# Designing a minibinder for the adipocyte-like fatty acid-binding protein of Haliotis

Target sequence: MAESQSESDNLREIRTKFVGKWRLVGSENFEDFLKEMGAPYPARKMAGFSKPDCEVSIIDDKVKVNTTTTFWSQEDIIQFDVDYEKEIQKTKMKCHAKYDGGSIHMTMEPIDGSSIKPQKQTRYIEDGNMVLKIEVGDVVAKRIFGRV

Starting minibinder: EIEYSDEEIKQFIEVYKESAKTFSLEELKKLIEKYKDKLSEPARKWLEKQAKNEEAFRLIIYLLNI

A model of the two together, with the target as the first chain:
């Protein structure tokens, strides 16, 4: 039987796999990501003191990701299969998200003249952890979150 | 390239936390003045340089919550 998976089936999988509270337990190539983005040394050090927690929930058939760090909390309400905008500290980003192959895929780019580079962000489950893979230019980095 | 102490980095963190609430270079300038007696001269000069460049400020703010 070869049926397309419905949006409600996707949300059920997301509820099982991603919903909950997560805490950063590791990173891969995060320094190279910060350099590729143009972060100067003091900013890279400040980011190193950041230990994000994430809370993932479902609200009105959308996926909310609330990331809390030493600095502040940032909310993203992810909408699937449409272009949507989000604002990160007055920088407007155009986003497009898709759920496929058990992963949440997102592309994002600035739309207000910012020098922030376009990036691809993929969330998936691996060994009980939620991995956020970030791709910018030729750099691939990961933030690894353990369930709280 | 100047290396900053862990205490200086923590002071930068506090300055950026407060300035990001309004996303305001004017607030960053005020916070630099407020904390000047707790900052080494290289640390103060680095913050003052960031206060002159909105694109640098926006980039740093974006990267602190990734």
């Amino acid at each position: 039987m070869a049926e397309s998976q419905s949006e409600s089936d996707n949300l059920r999988e997301i509820r099982t796999k991603f919903v909950g509270k997560w805490r950063l337990v590791g990173s891969e190539n995060f320094e190279d990501f910060l350099k590729e983005m143009g972060a100067p040394y003091p900013a890279r050090k400040m980011a190193g003191f950041s230990k994000p927690d994430c809370e993932v929930s479902i609200i009105d058939d959308k996926v909310k990701v609330n990331t809390t760090t030493t600095f502040w909390s940032q909310e993203d309400i992810i909408q699937f299969d449409v272009d949507y905008e989000k604002e990160i500290q007055k920088t407007k980003m155009k986003c497009h998200a898709k759920y496929d192959g058990g992963s949440i895929h997102m592309t994002m780019e600035p739309i207000d003249g910012s020098s922030i580079k376009p990036q691809k962000q993929t969330r998936y489950i691996e060994d009980g952890n939620m991995v956020l893979k970030i791709e910018v230019g030729d750099v691939v980095a990961k933030r690894i979150f353990g369930r709280v | 390239e100047i290396e900053y102490s862990d205490e200086e980095i923590k002071q930068f963190i506090e300055v950026y936390k407060e300035s990001a609430k309004t996303f305001s270079l004017e607030e960053l300038k005020k916070l630099i003045e407020k904390y000047k007696d707790k900052l080494s001269e290289p640390a103060r000069k680095w913050l003052e340089k960031q206060a002159k460049n909105e694109e640098a400020f926006r980039l740093i703010i974006y990267l602190l919550n990734i």

Every structure and binding effect described here is a computational prediction, not a measurement.

## Step 1

What does Glu55Leu + Asn65Tyr do to the starting binder?

Prediction: The pair is tolerated, with little change in affinity. Both mutations lie in helix 4. Leu55 trades a hydrogen bond to the target's Ser115 backbone for contact with Ser114. Tyr65 gives up hydrogen bonds to target Thr69 and Trp72 and lies against Thr67, Trp72 and Gln74. New packing may offset the lost bonds. The starting design remains the parent.

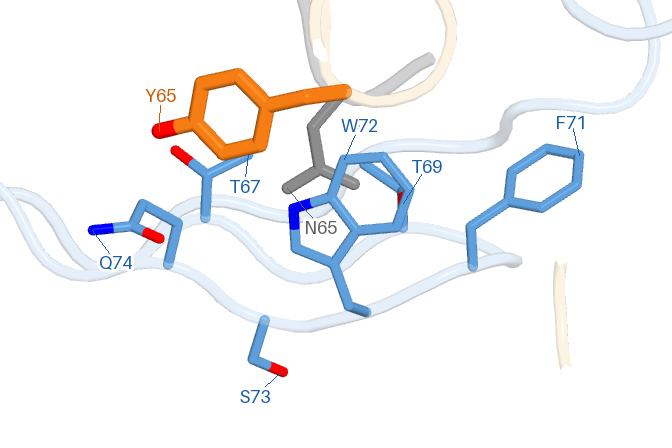
Asn65Tyr near target Thr67, Trp72 and Gln74, with the old side chain gray, the new one orange and target residues blue. These views use one predicted model apiece and draw its polar contacts as dashes; some don't hold up in repeat predictions, and the text doesn't count them.

## Step 2

How does Phe23Tyr + Leu64Glu fare?

Prediction: Affinity falls sharply, and no reliable complex emerges. In the parent, loop residue Phe23 touches target Gln89 and Lys90, while Leu64 in helix 4 nestles among target Met46, Ala47, Phe71 and Trp72. Burying a charge there is probably costlier than adding a hydroxyl at 23. Neither mutation is kept.

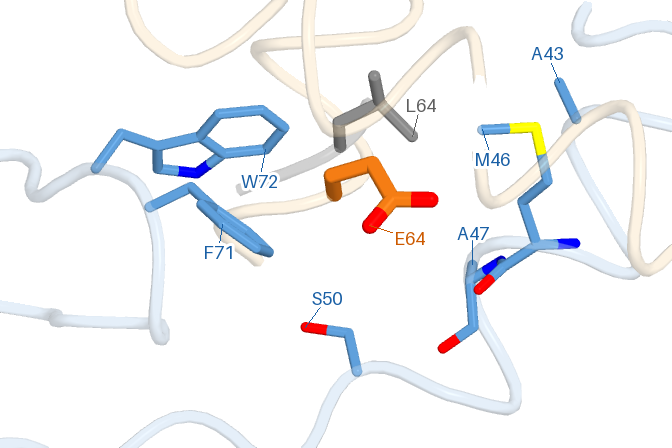
Leu64Glu beside target Met46, Ala47, Phe71 and Trp72.

## Step 3

What follows from Phe12Tyr + Leu64Phe + Asn65Gln?

Prediction: Binding is much weaker, with the binder's placement uncertain. Tyr12 adds a polar group where helix 1 met target Pro42 and Met46. Phe64 stays hydrophobic but is bulkier, and Gln65 lengthens a hydrogen-bonding side chain. Any of these could spoil a close fit, and the parent stands.

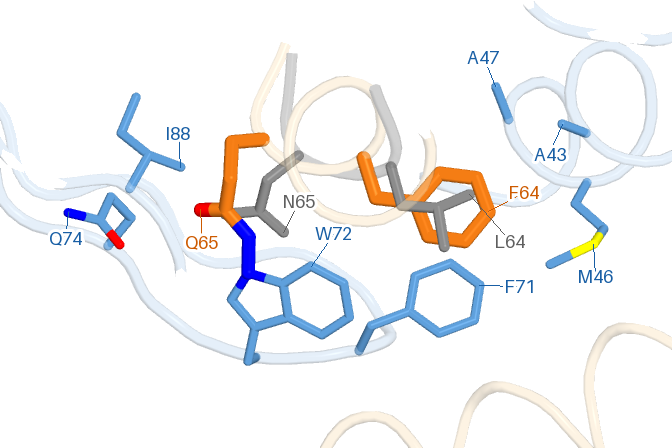
Leu64Phe and Asn65Gln near target Met46, Phe71, Trp72 and Gln74.

## Step 4

What is the effect of Tyr16Arg + Glu55Gln?

Prediction: The pair severely impairs binding, leaving no dependable pose. Tyr16 in helix 1 rested on target Met46, a nonpolar partner that probably suits a ring better than a charge. Gln55 could in principle still hydrogen-bond to target Ser115, so Arg16 is the likelier cause. Both are dropped.

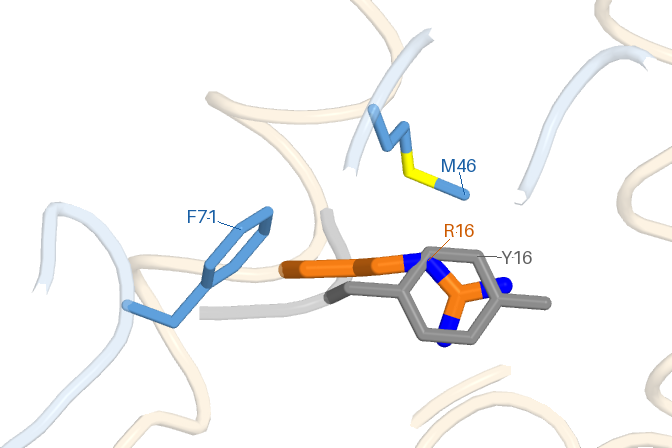
Tyr16Arg near target Met46 and Phe71, with the variant laid onto the parent's pose.

## Step 5

How does binding respond to Leu59Phe + Leu64Lys?

Prediction: Affinity drops steeply, and the model cannot place the binder with confidence. Leu59 in helix 4 sat against target Gly38, where a ring may not fit. Lys64 brings a positive charge to the hydrophobic patch around target Met46 and Phe71. The parent is unchanged.

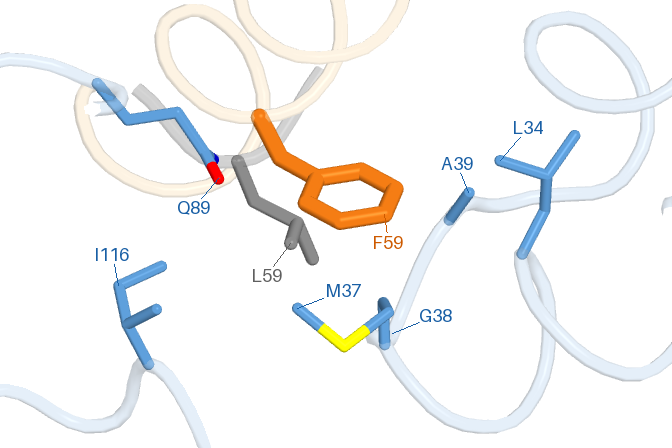
Leu59Phe beside target Met37, Gly38 and Ala39.

## Step 6

What happens with Tyr4Leu + Leu64Asn?

Prediction: The combination is highly damaging and yields no trustworthy pose. Leu4 removes a loop ring that lay on target Pro42. Asn64 is close to leucine in size but polar, which suggests that size alone does not satisfy this site. The pair is discarded.

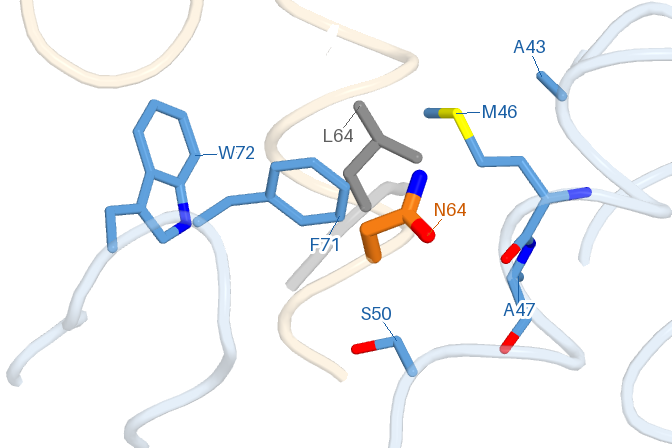
Leu64Asn among target Met46, Ala47, Phe71 and Trp72.

## Step 7

Where does Ile9Ala + Ile66Gln lead?

Prediction: Binding is far weaker, and the arrangement of the complex is unresolved. Ile9 in helix 1 spanned target Pro42, Lys45, Met46 and Phe49, while the terminal Ile66 met target Phe30 and Phe33. Shortening one and making the other polar probably removes hydrophobic packing at separate sites. Neither goes forward.

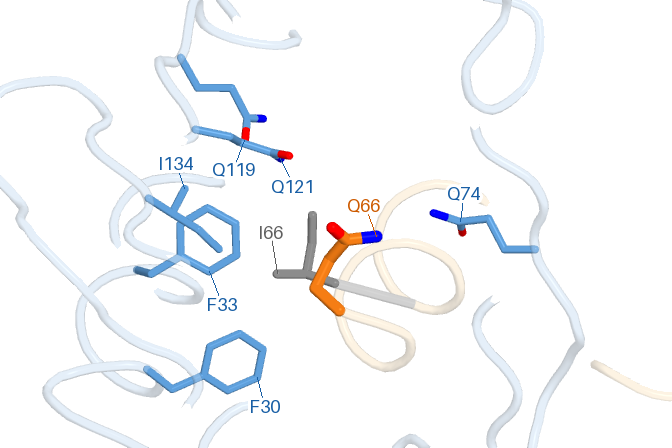
Ile66Gln near target Phe30, Phe33 and Gln119.

## Step 8

What does Ile13Thr + Trp46Val + Leu64Tyr do?

Prediction: Affinity falls a long way. Thr13 in helix 1 keeps target Met46 but loses Phe49 and Phe71. Val46 in helix 3 shifts from target Pro42 and Met46 to Pro40 and Pro42. Tyr64 reaches target Ser50 and Thr69 but leaves Trp72. Thinner coverage of the hydrophobic patch may explain the loss, and the parent stays.

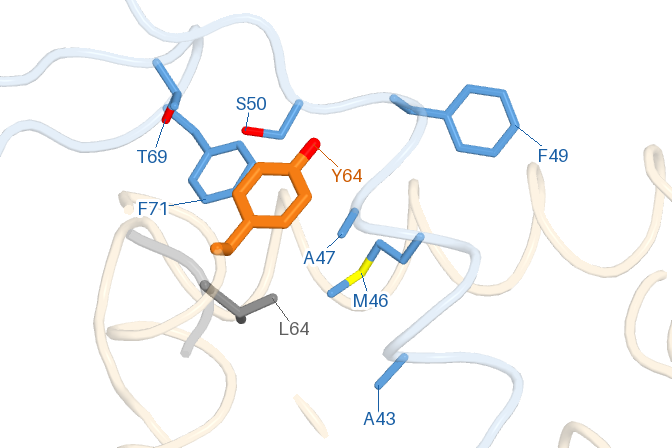
Leu64Tyr beside target Met46, Ser50, Thr69 and Phe71.

## Step 9

What comes of Ile13Val + Phe23Gly?

Prediction: Binding is stronger. Val13, though smaller, still touches target Met46, Phe49 and Phe71. Gly23 has no lasting contact, and binder Arg58 now lies against Phe23's former partners, target Gln89 and Lys90. Arg58 also loses its salt bridge to target Asp112 and nears the like charge of Lys90, so the contacts do not readily explain the gain. This design becomes the parent.

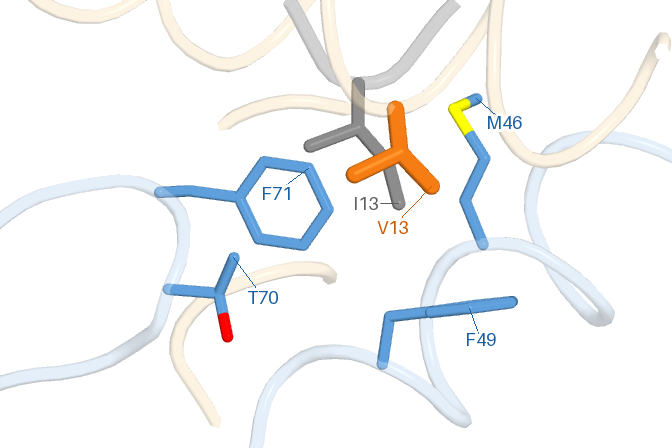
Ile13Val beside target Met46, Phe49 and Phe71.

## Step 10

How does Lys10Leu + Ala20Trp + Ile61Met perform?

Prediction: The set impairs binding. In helix 1, Leu10 keeps target Phe49, and Trp20 touches Phe71 as well as Trp72. In helix 4, Met61 makes a backbone hydrogen bond to target Trp72 but loses isoleucine's packing against Trp72 and Gln89. That loss or crowding by Trp20 may be responsible. None is retained.

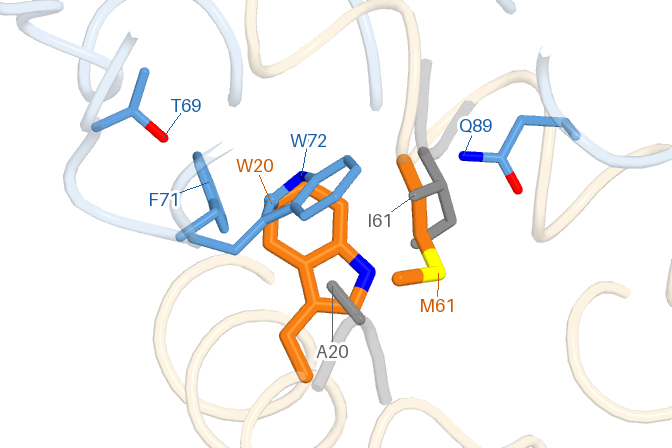
Ile61Met and Ala20Trp near target Phe71, Trp72 and Gln89.

## Step 11

What results from Trp46Phe + Ile61Val?

Prediction: Affinity falls. Phe46, like valine earlier, touches target Pro40 and Pro42 but misses Met46, which may need tryptophan's reach. Val61 still meets target Trp72 and Gln89, with less surface to offer. The parent is kept.

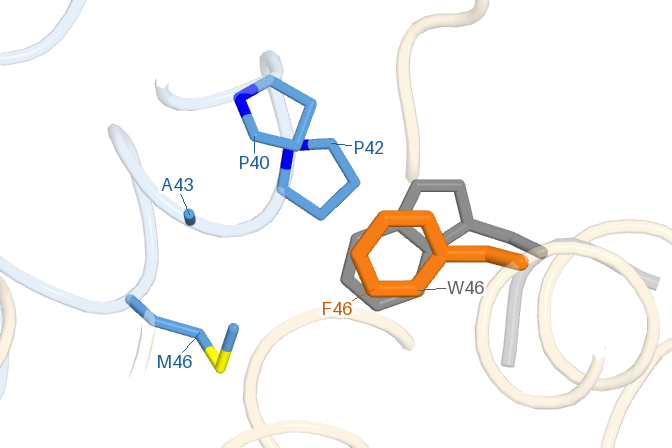
Trp46Phe beside target Pro40, Pro42 and Met46.

## Step 12

What does Ile61Thr + Leu63Glu bring?

Prediction: Binding is much weaker. Thr61 keeps its partners and adds a hydrogen bond to target Gln89. Glu63 in helix 4 loses target Phe33 and holds a charge against the nonpolar Leu34, Met37 and Ala39. The cost of stripping water from that charge probably outweighs the new bond. Both mutations are set aside.

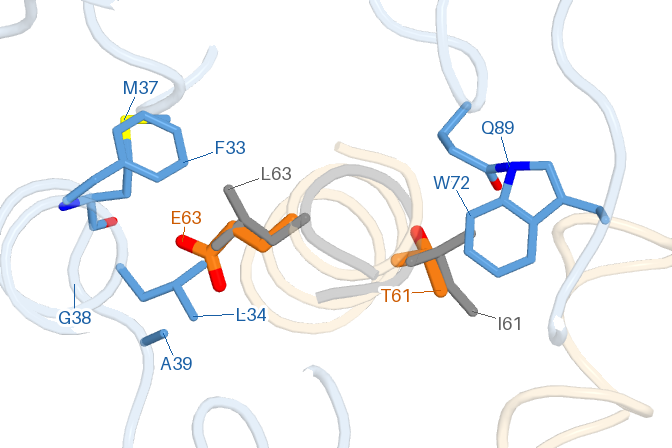
Leu63Glu and Ile61Thr near target Phe33, Leu34, Met37 and Gln89.

## Step 13

How does Ile61Leu + Tyr62Met affect the complex?

Prediction: The pair is advantageous. Leu61 keeps target Gln89 and trades packing on Trp72 for a backbone hydrogen bond to it. Its neighbour Met62 gives up a hydrogen bond to target Gln119 but touches Ile116 as well as Ile88; a flexible, nonpolar chain may suit these isoleucines. Nearby, binder Asn65 shifts from target Thr69 to Thr67, and Leu64's backbone bonds to Thr69. Both mutations enter the parent.

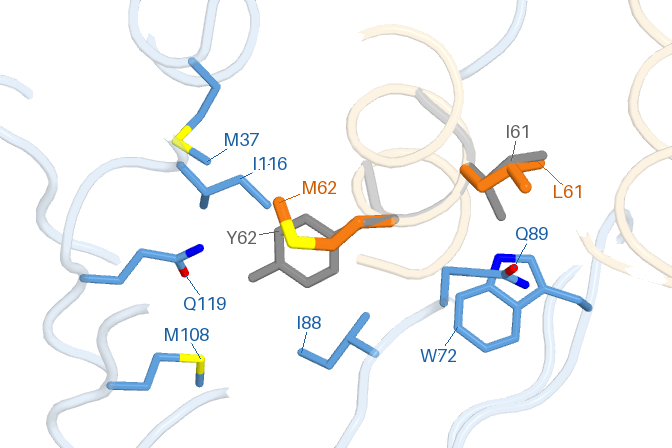
Tyr62Met and Ile61Leu near target Trp72, Ile88, Gln89 and Ile116.

## Step 14

What is the outcome of Phe12Ala + Ile66Phe?

Prediction: Affinity falls markedly. Ala12 loses target Pro42 and only grazes Met46. Phe66 keeps target Phe30, Phe33 and the backbone bond to Arg143, and extends to Gln119 and Ile134. Since position 66 gains contacts, the gap left at 12 is the more plausible cause. The pair is not adopted.

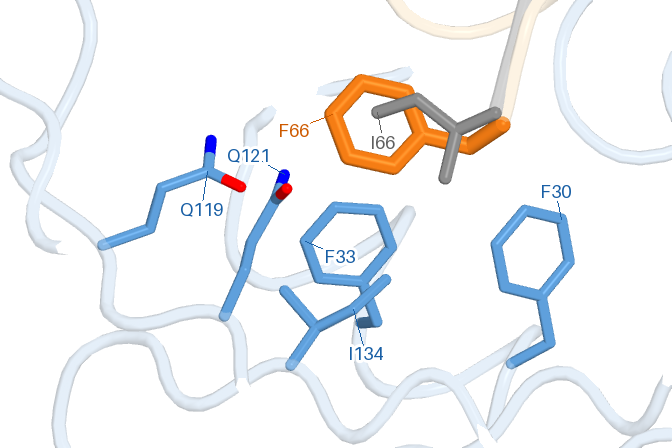
Ile66Phe among target Phe30, Phe33, Gln119 and Ile134.

## Step 15

What changes with Val13Leu + Leu39Phe + Met62Tyr?

Prediction: Binding is weaker. Leu13 meets the same target residues as valine, and loop position 39 has no stable target contact before or after. Tyr62 regains the bond to target Gln119 and adds Met37 and Met108. However, binder Tyr16 and Lys17 lose target Phe71 and Thr70 respectively, perhaps because Leu13 nudges helix 1. The parent holds.

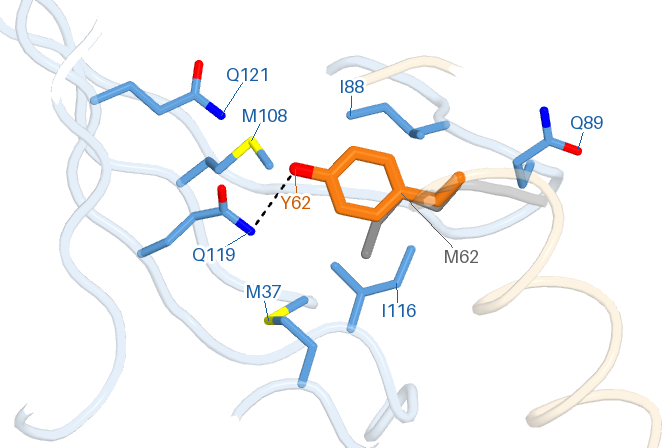
Met62Tyr near target Met37, Ile88, Met108, Ile116 and Gln119.

## Step 16

How does Gly23Arg + Asn65Lys turn out?

Prediction: The pair is very damaging. Arg23 lies against target Trp72, whereas glycine only brushed Gln89 and Lys90. Lys65 hydrogen-bonds to target Gln74 but gives up asparagine's bonds to the backbone of Thr67 and Trp72. Tyr65 also lost asparagine's bonds in step 1, with little effect, so the added positive charges may matter more. Neither is carried forward.

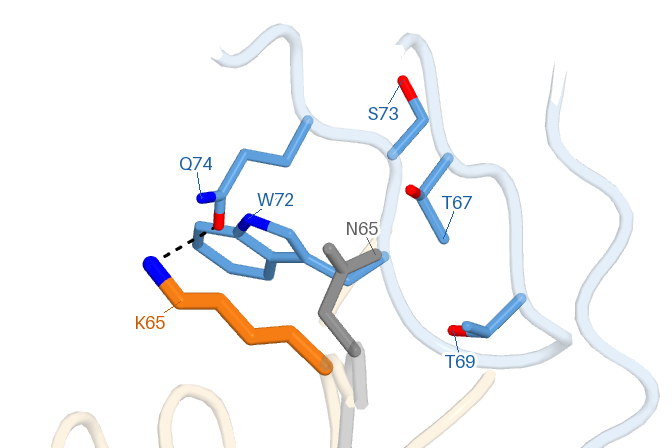
Asn65Lys beside target Thr67, Trp72 and Gln74.

## Step 17

What does Phe12Met + Ile60Thr + Ile66Tyr do?

Prediction: Affinity rises. Met12 preserves contact with target Pro42 and Met46. Thr60 in helix 4 keeps target Ala43 but loses Pro40. Tyr66 retains target Phe30, Phe33 and the bond to Arg143, reaches Ile134, and adds a hydrogen bond to Gln119 and a backbone one to Ser50. A ring with a polar tip plausibly suits this mixed site, though no mutation's share is isolated. All three are kept.

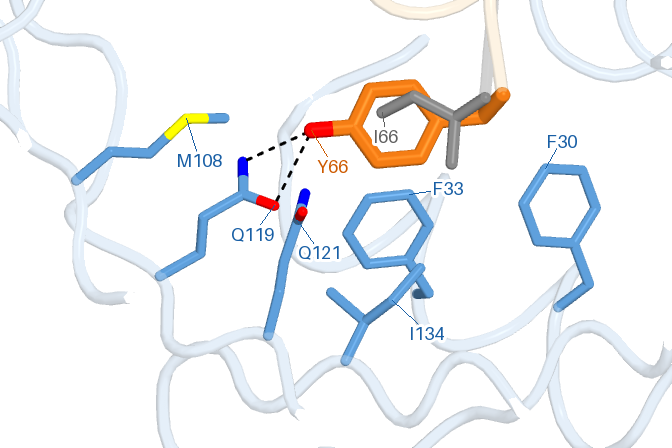
Ile66Tyr among target Phe30, Phe33, Gln119 and Ile134.

## What the target wants from a binder

The best design comes from step 17 and is predicted to bind much more strongly than the start. It carries Phe12Met + Ile13Val + Phe23Gly + Ile60Thr + Ile61Leu + Tyr62Met + Ile66Tyr.

Final sequence: EIEYSDEEIKQMVEVYKESAKTGSLEELKKLIEKYKDKLSEPARKWLEKQAKNEEAFRLTLMLLNY

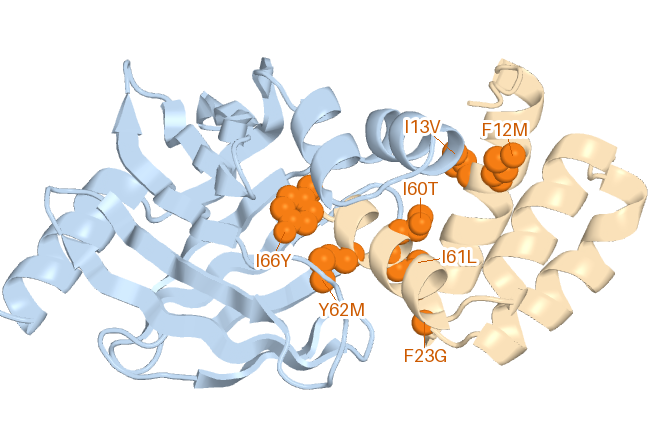
The final complex, with the target pale blue, the binder pale orange and side chains that differ from the start as orange spheres.

Because mutations always came in groups, preferences at single positions are inferences. The predictions favor a close-fitting, largely hydrophobic face of binder Ile9, Met12, Val13, Tyr16 and Trp46 over target Pro42, Met46, Phe49 and Phe71.

In helix 4, they favor leucine at 61 by target Gln89, methionine at 62 against Ile88 and Ile116, and leucine at 63 against Phe33, Leu34 and Met37. Binder Leu64 belongs by target Met46, Ala47 and Phe71: every design replacing it has far weaker predicted binding. Polar groups fit where they find partners, as binder Asn65 does on the target's backbone and Tyr66 does at target Gln119.

The predictions argue against charges at binder positions 16, 63 and 64, aromatic rings at 64, alanine at 9 or 12, smaller replacements for Trp46, and positive charges at 23 and 65 together.